User: Here are a nitroreductase target and a nanobody designed against it. How does the starting design sit?

Target: MSGRSSGPPRVIVKATEPVARALAGRRWFPLWAVIHHRGRRSGTAYATPVALVPTVNPHEIVIGLPWGVQTNWAHNVIAAGGATLRWKGRDQPVVAPRIVEAAEAATLARPAFRPIVRRMPAAIVLERA

Starting binder: QVQLQESGGGLVQAGGSLTLSCAVSGLIDSIGGVGWFRQAPGKEREFVAAIIVRLDFTYYTDSVKGRFTISRDNAKNTVFLQMNSLKPEDTAVYYCAAHRRGRYWRPNAPENYKYWGQGTQVTVSS

Predicted structure:
């Protein structure tokens, strides 16, 4: 459970997928962040650990989907038209979410990270609000 | 080169169902997404639904959610739009369109689609 916010509402916060477990084997992954989203039917708030991909354009946010497009938090973010991304203790509103194939995500990534991104089934791209 | 051909349009009573097909031919490996748009007389072309073909990920405009389903043929390059619970407001010419793989794409932006079909008329009588 990764809630470090000092002021969020009293909501149940839980990981909705095993992304955190897959990334735990990379203990020093410096681009660890949390995406806050809500269930479409329940309205329940969730906080899900995600790995950011460094991008060429600093206004673009790329998050890999290592388990593919059937990821609940990604569906919630698409349905809501955005989310709040918590990174290094700061909240960043993000908007205009879109699912992309690995090849497109790689073109947005900084060159050093393109091989890793190409191995993922898909990614989600957002913009800083 | 990519070519798109719609079929399945027609006249149907309100509450009825209709399935549109979009056959994609040519350099099909260059296609990332396929979308359906519609245009009623005197109105702007509007987004209906889209699918990222290789990912089987779908998008819908709000007015058709729960009533329309976009899908694809696993072995072939045909995209379907299953339209249920049709309303007179759904009357329009329906166009399929395809986006080039690897290019910037927002599913609801017609300018992001390079290839367009000729359209098929759907008429829903009250």
């Amino acid at each position: 459970m990764s809630g470090r916010s000092s002021g969020p509402p009293r909501v149940i916060v839980k990981a909705t997928e095993p992304v955190a477990r897959a990334l735990a084997g990379r203990r020093w992954f410096p681009l660890w962040a949390v995406i806050h989203h809500r269930g479409r039917r329940s309205g329940t708030a969730y906080a899900t650990p995600v790995a950011l991909v460094p991008t060429v354009n600093p206004h673009e946010i790329v998050i890999g989907l290592p388990w593919g497009v059937q990821t609940n938090w990604a569906h919630n973010v698409i349905a809501a038209g955005g989310a709040t991304l918590r990174w290094k203790g700061r909240d960043q509103p993000v908007v205009a979410p879109r699912i992309v194939e690995a090849a497109e995500a790689a073109t947005l990534a900084r060159p050093a990270f393109r091989p890793i991104v190409r191995r993922m089934p898909a990614a989600i791209v957002l913009e800083r609000a | 080169q990519v070519q798109l051909q719609e079929s399945g349009g027609g006249l149907v009573q309100a509450g009825g169902s209709l399935t549109l097909s979009c056959a994609v031919s040519g350099l099909i490996d260059s296609i990332g997404g396929v979308g359906w748009f519609r245009q009623a007389p005197g109105k702007e072309r509007e987004f209906v639904a889209a699918i990222i073909v290789r990912l089987d990920f779908t998008y819908y405009t709000d007015s058709v959610k729960g009533r329309f389903t976009i899908s694809r043929d696993n072995a072939k390059n045909t995209v379907f739009l299953q339209m249920n619970s049709l309303k007179p407001e759904d009357t329009a010419v329906y166009y399929c369109a395809a986006h080039r793989r690897g290019r910037y794409w927002r599913p609801n932006a017609p300018e992001n689609y390079k290839y367009w079909g000729q359209g098929t008329q759907v008429t829903v009588s009250s």

Reply: It binds in the model through CDR2 and CDR3, with residues numbered sequentially along each chain. In CDR2, Ile52, Leu55, Phe57 and Tyr59 cover a largely nonpolar patch that includes target Val69, Ile78 and Ile99. In CDR3, Arg101 and Arg106 form salt bridges with target Glu101 and Glu127, respectively. All structures and outcomes here are computed, with no experiment to confirm them.

User: In the first trial, do Arg101 to Asn and Trp105 to Arg weaken or strengthen the binder's grip?

Reply: They weaken the predicted grip greatly, leaving no reliable pose. Asparagine lacks the charge for the bridge to target Glu101, while Trp105 only grazed target Arg98. The lost bridge is a plausible cause, though the mutations come together.

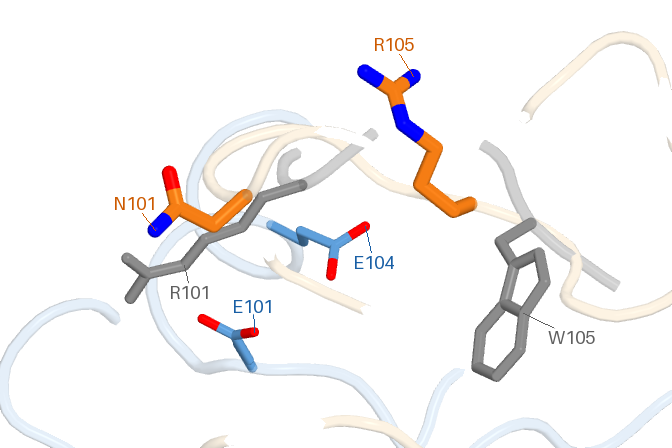
Binder Arg101 to Asn and Trp105 to Arg near target Glu101 and Glu104, with old side chains gray, new ones orange and target residues blue. Throughout, dashed lines are the polar contacts of just the one model drawn; the text goes by what most predictions agree on, which may be fewer bonds.

User: Is the variant with Phe57 to Ser and Arg101 to Glu better, worse or tied?

Reply: Far worse, by prediction, with its placement uncertain. Serine removes a ring that rested on target Val69, His75 and Ile99, and the new glutamate would repel target Glu101. Either could be responsible.

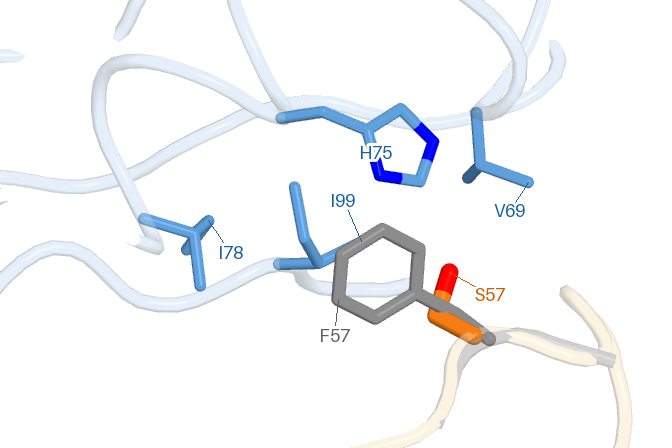
Binder Phe57 to Ser, laid onto the earlier pose, near target Val69, His75, Ile78 and Ile99.

User: How does Arg101 to Ser with Arg106 to Phe compare with the working design?

Reply: It is predicted to fall far behind and has no dependable pose. Neither replacement is charged, so the bridges to target Glu101 and Glu127 are both forfeited, which probably explains the drop.

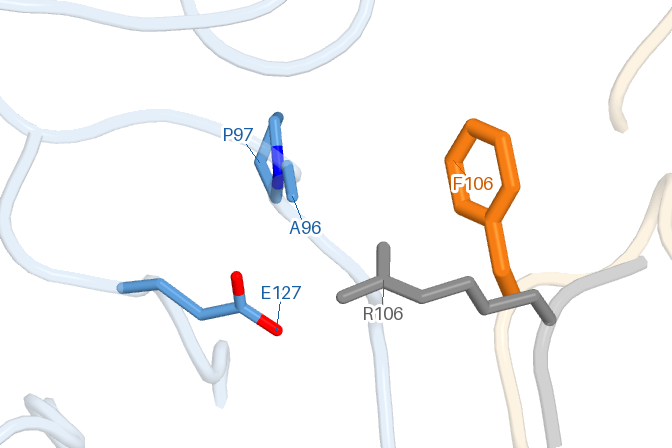
Binder Arg106 to Phe, laid onto the earlier pose, near target Ala96, Pro97 and Glu127.

User: What happens to binding with Ile52 to Phe and Arg54 to Tyr?

Reply: Predicted binding deteriorates, and the pose becomes uncertain. Ile52 lay against target Ile99, and Arg54 against target Glu101. The rings may crowd that stretch, or the positive charge may be missed.

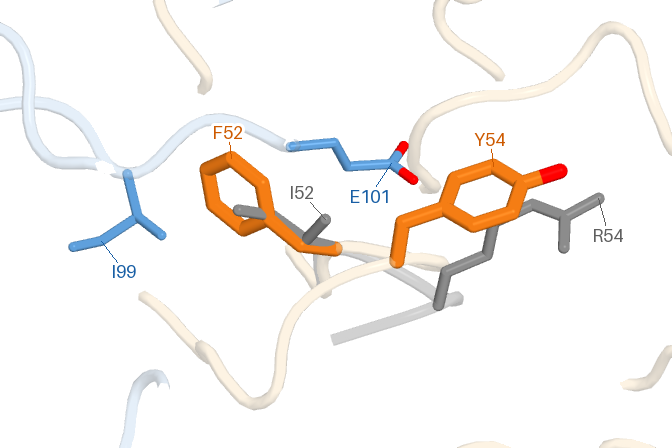
Binder Ile52 to Phe and Arg54 to Tyr, laid onto the earlier pose, near target Ile99 and Glu101.

User: Does Gly33 to Glu make the binder stickier?

Reply: No, it is predicted to be less sticky. This CDR1 glycine had no steady target contact, and the variant has no trustworthy pose, so the contacts offer no explanation.

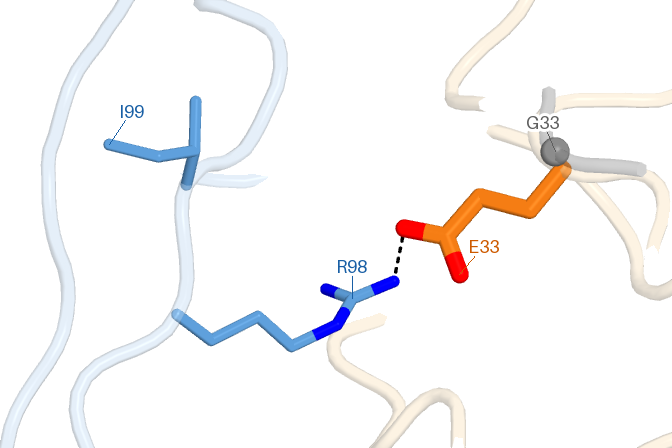
Binder Gly33 to Glu near target Arg98 and Ile99.

User: Does Leu55 to Phe loosen or tighten the grip?

Reply: It loosens the modelled grip sharply, with no clear pose remaining. Leu55 fitted among target Val69, Glu101 and Ala122. Phenylalanine is also hydrophobic, so the likely problem is its larger, flatter shape.

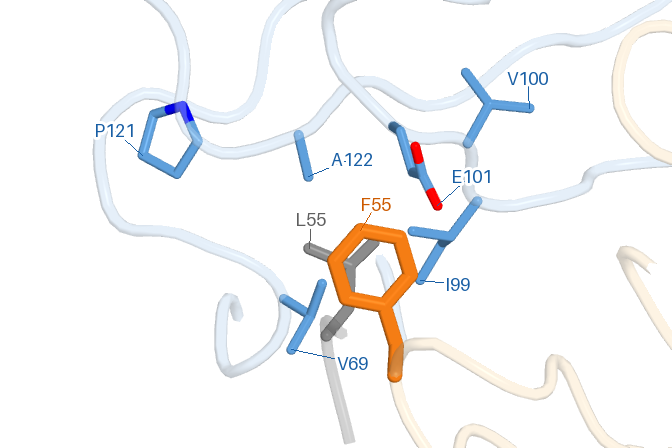
Binder Leu55 to Phe near target Val69, Ile99, Val100, Glu101, Pro121 and Ala122.

User: Better, worse or a tie for His99 to Arg with Trp105 to Tyr?

Reply: Better in the prediction, and this becomes the working design. His99 had no steady partner, whereas the longer, positive arginine bridges to target Glu104 on a helix. Tyr105 only brushes that glutamate. Nearby packing shifts too, with binder Leu55 and Tyr104 gaining target Val100. The bridge is an appealing explanation, but its effect is not isolated.

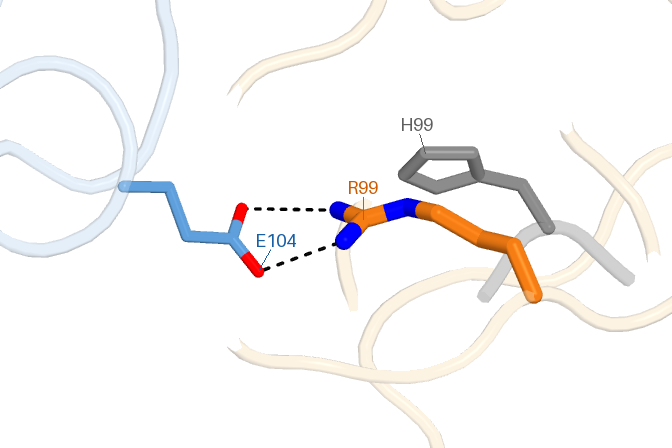
Binder His99 to Arg near target Glu104.

User: Where does Leu55 to Tyr with Tyr104 to Arg stand against the working design?

Reply: Far behind in predicted binding, without a settled pose. Position 55 again receives a bulky ring. Binder Tyr104 lay on target Val100, Ala105, Leu108 and Val125, a nonpolar surface that probably suits arginine poorly.

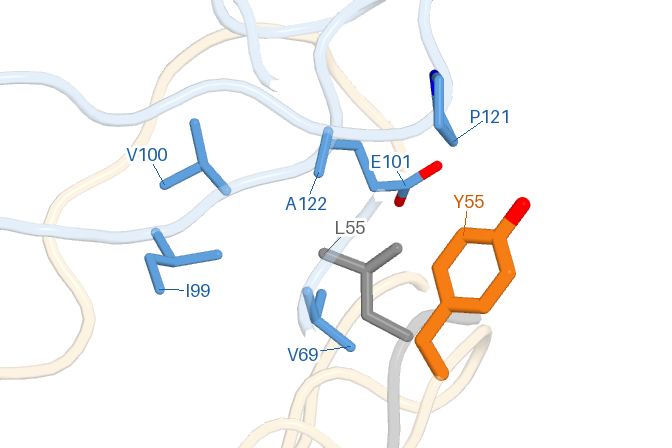
Binder Leu55 to Tyr, laid onto the earlier pose, near target Val69, Ile99, Val100, Glu101, Pro121 and Ala122.

User: What do Ile52 to Val and Thr58 to Pro do to binding?

Reply: Predicted binding improves, and both are carried forward. Position 52 touches target Ile99 and Glu101 only lightly before and after, and position 58 has no steady contact. Binder Leu55 gains packing on target Ile99. A smaller side chain or a stiffer backbone may help CDR2 settle, but the direct contacts say little.

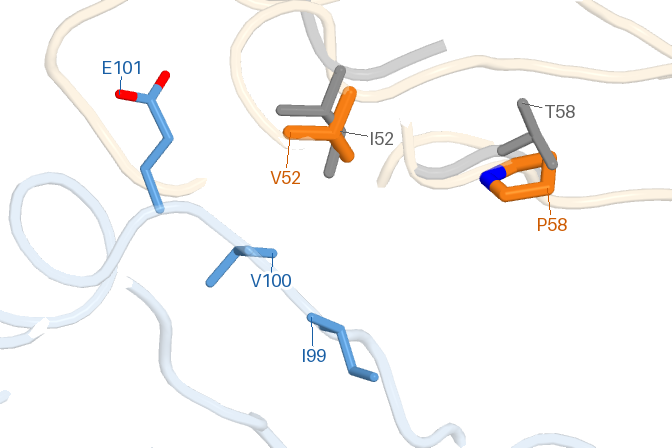
Binder Ile52 to Val and Thr58 to Pro near target Ile99, Val100 and Glu101.

User: Is the binder stickier with Phe57 to His and Arg106 to Ser?

Reply: No, it is expected to be much less sticky, and its position is unresolved. Histidine puts a more polar ring where phenylalanine met target His75, Ile78 and Ile99. Serine relieves a like-charge approach to target Arg98 but gives up the bridge to target Glu127.

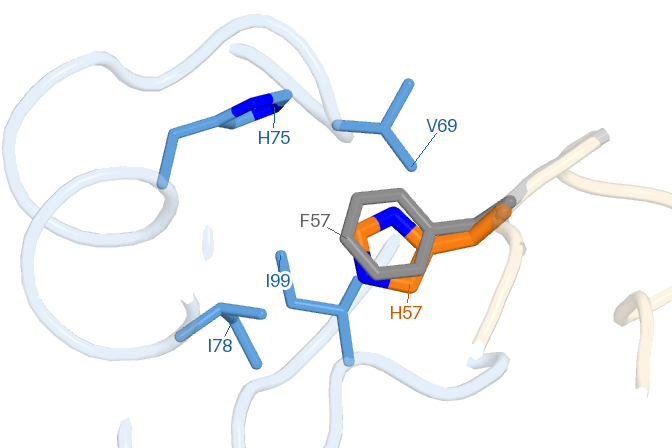
Binder Phe57 to His, laid onto the earlier pose, near target Val69, His75, Ile78 and Ile99.

User: Does Gly102 to Arg weaken or strengthen the grip?

Reply: Neither, as the predicted grip is essentially unchanged, so Gly102 stays. Its backbone hydrogen bond to target Glu104 gives way to glancing contacts with target Val100 and Glu104, with no salt bridge. Binder Arg103 gains a backbone hydrogen bond to target Arg98, so gains and losses may cancel.

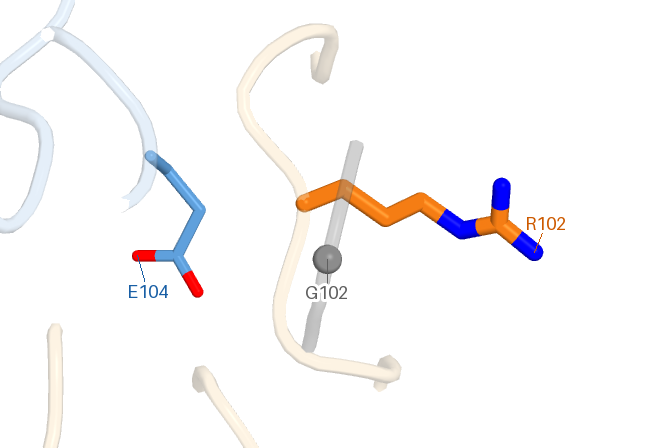
Binder Gly102 to Arg near target Glu104, with the old binder laid onto the new pose.

User: Would you call Arg54 to His with Phe57 to Met better, worse or tied?

Reply: Far worse as modelled, with no convincing pose. Histidine is shorter and mostly neutral where arginine met target Glu101. Methionine remains hydrophobic but lacks the flat ring that lay on target Ile99. Their effects cannot be separated.

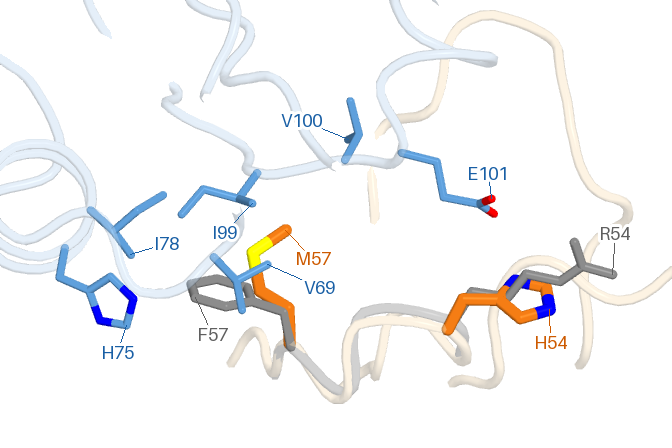
Binder Arg54 to His and Phe57 to Met, laid onto the earlier pose, near target Val69, His75, Ile78, Ile99, Val100 and Glu101.

User: How does Gly32 to Arg with Leu55 to Ala stack up?

Reply: It trails far behind in the prediction and finds no firm pose. Gly32 merely skimmed target Glu101 and Glu104. Alanine probably cannot fill the space leucine occupied among target Val69, Ile99, Val100, Glu101 and Ala122, though the added arginine may also interfere.

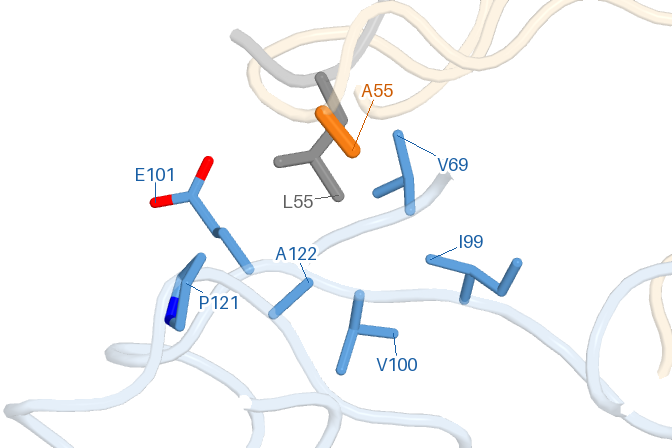
Binder Leu55 to Ala near target Val69, Ile99, Val100, Glu101, Pro121 and Ala122.

User: What happens to binding with Pro107 to Gln?

Reply: Computed binding improves, and Gln107 joins the working design. Proline pressed against target Arg98, while glutamine only grazes target Arg98 and Val100. Those lighter contacts do not explain the gain. Removing proline's backbone constraint may let CDR3 sit more comfortably.

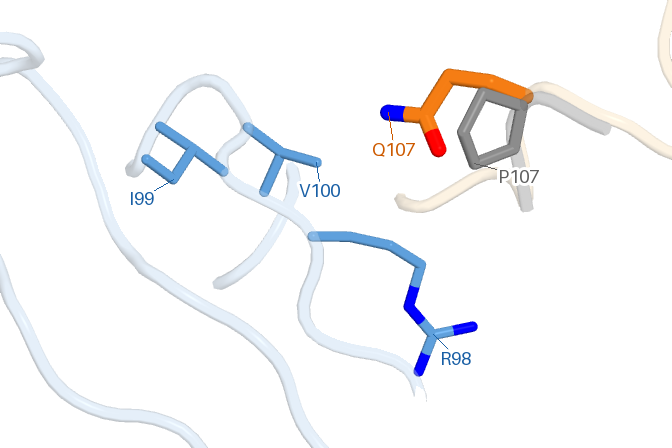
Binder Pro107 to Gln near target Arg98, Ile99 and Val100.

User: Do Arg54 to Tyr and Tyr104 to Thr make it stickier?

Reply: No, it is predicted to be far less sticky. Tyr54 still meets target Glu101, but without a positive charge. Thr104 still touches target Val100, Leu108 and Val125, while its backbone hydrogen bonding moves from target Glu104 and Thr107 to target Arg98. Threonine may cover this patch less fully than a ring, though either mutation could be costly.

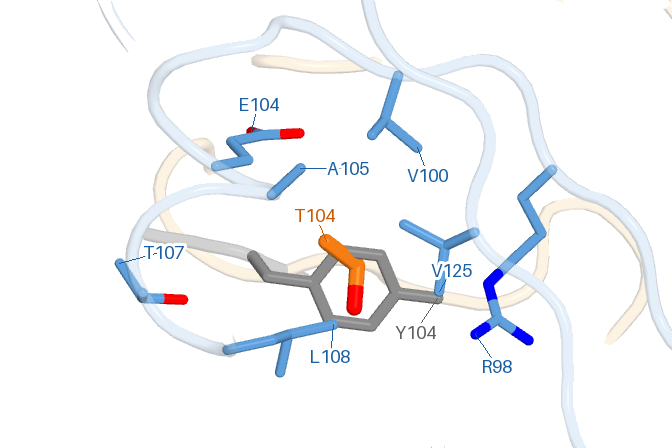
Binder Tyr104 to Thr near target Arg98, Val100, Glu104, Ala105, Thr107, Leu108 and Val125.

User: Is the grip weaker or stronger with Gly33 to Glu and Tyr59 to Phe?

Reply: Stronger in the model, and both are kept. Glu33 forms a salt bridge with target Arg98 where glycine had no steady contact. Phe59 stays against that arginine but, lacking a hydroxyl, loses the hydrogen bond to the backbone of target Ile99. Since Gly33 to Glu alone lowered predicted binding in the starting design, any benefit seems to depend on Phe59 or the other accumulated mutations.

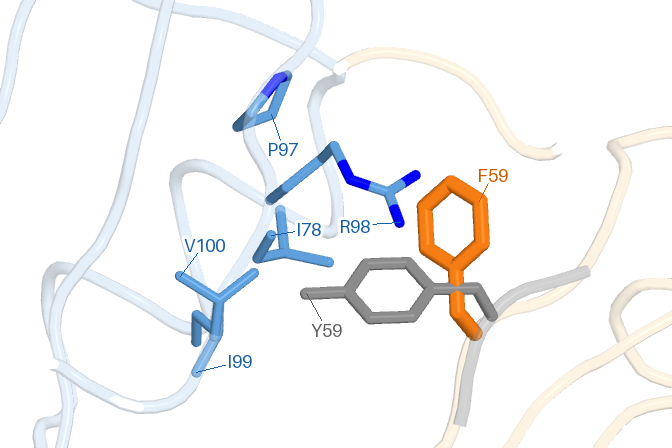
Binder Tyr59 to Phe near target Ile78, Pro97, Arg98, Ile99 and Val100.

User: Is Val52 to Leu with Tyr105 to Ser better, worse or a tie?

Reply: Worse, by prediction. Leu52 packs against target Ile99 and Val100, making more contact than valine did, but binder Leu55 loses target Val100. Ser105 also lacks the backbone hydrogen bond Tyr105 made to target Arg98. Crowding in CDR2 or a shift in CDR3 could be responsible.

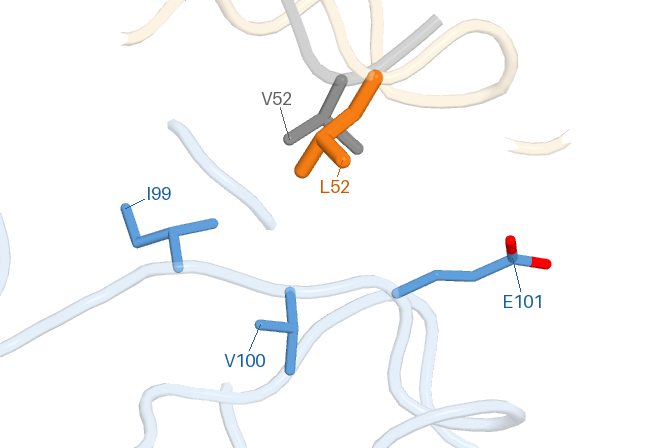
Binder Val52 to Leu near target Ile99, Val100 and Glu101.

User: How does Arg100 to Gln with Asn108 to Phe compare with the working design?

Reply: Roughly level in predicted binding, so neither is kept. Binder position 100 only brushes target Glu104 either way. At binder position 108, a hydrogen bond to target Arg98 is exchanged for ring packing, perhaps an even trade.

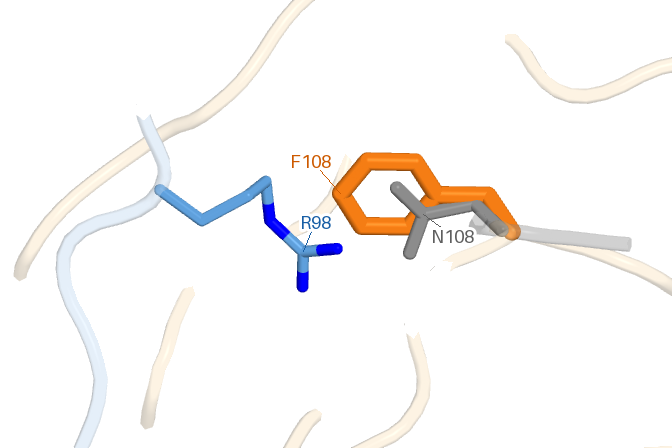
Binder Asn108 to Phe near target Arg98.

User: Which design is best overall?

Reply: The one carrying Gly33 to Glu, Ile52 to Val, Thr58 to Pro, Tyr59 to Phe, His99 to Arg, Trp105 to Tyr and Pro107 to Gln. It is predicted to bind far better than the start, with a confidently modelled interface.

Final binder: QVQLQESGGGLVQAGGSLTLSCAVSGLIDSIGEVGWFRQAPGKEREFVAAIVVRLDFPFYTDSVKGRFTISRDNAKNTVFLQMNSLKPEDTAVYYCAARRRGRYYRQNAPENYKYWGQGTQVTVSS

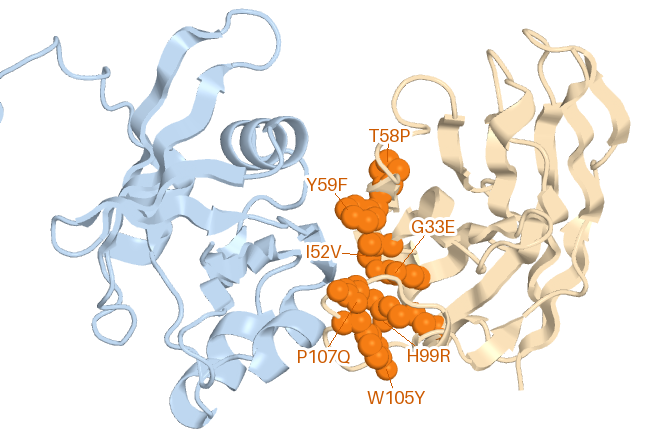
The final complex, with the target pale blue, the binder pale orange and side chains that differ from the start as orange spheres.

User: What does this target want from a binder?

Reply: The predictions favor nonpolar packing around the target strand from Arg98 to Glu101, flanked by matched charges. Binder position 55 prefers leucine, against target Val69, Val100 and Ala122. Aromatic rings seem to suit binder position 57, on target Val69 and Ile99, and position 104, on target Val100, Leu108 and Val125.

They also favor arginines at binder positions 54, 99, 101 and 106, with the last three bridging to target Glu104, Glu101 and Glu127, respectively. Target Arg98 is met by binder Glu33, Phe59, Asn108 and the Tyr105 backbone, although the glutamate depends on its setting. Glutamine is preferred over proline at binder position 107.

Most of these preferences are inferred from paired mutations, and the clearest warning is against a ring at binder position 55. The predictions also discourage shrinking that leucine, enlarging Val52, replacing Phe57 or Tyr104, and removing the arginines that pair with the target's glutamates.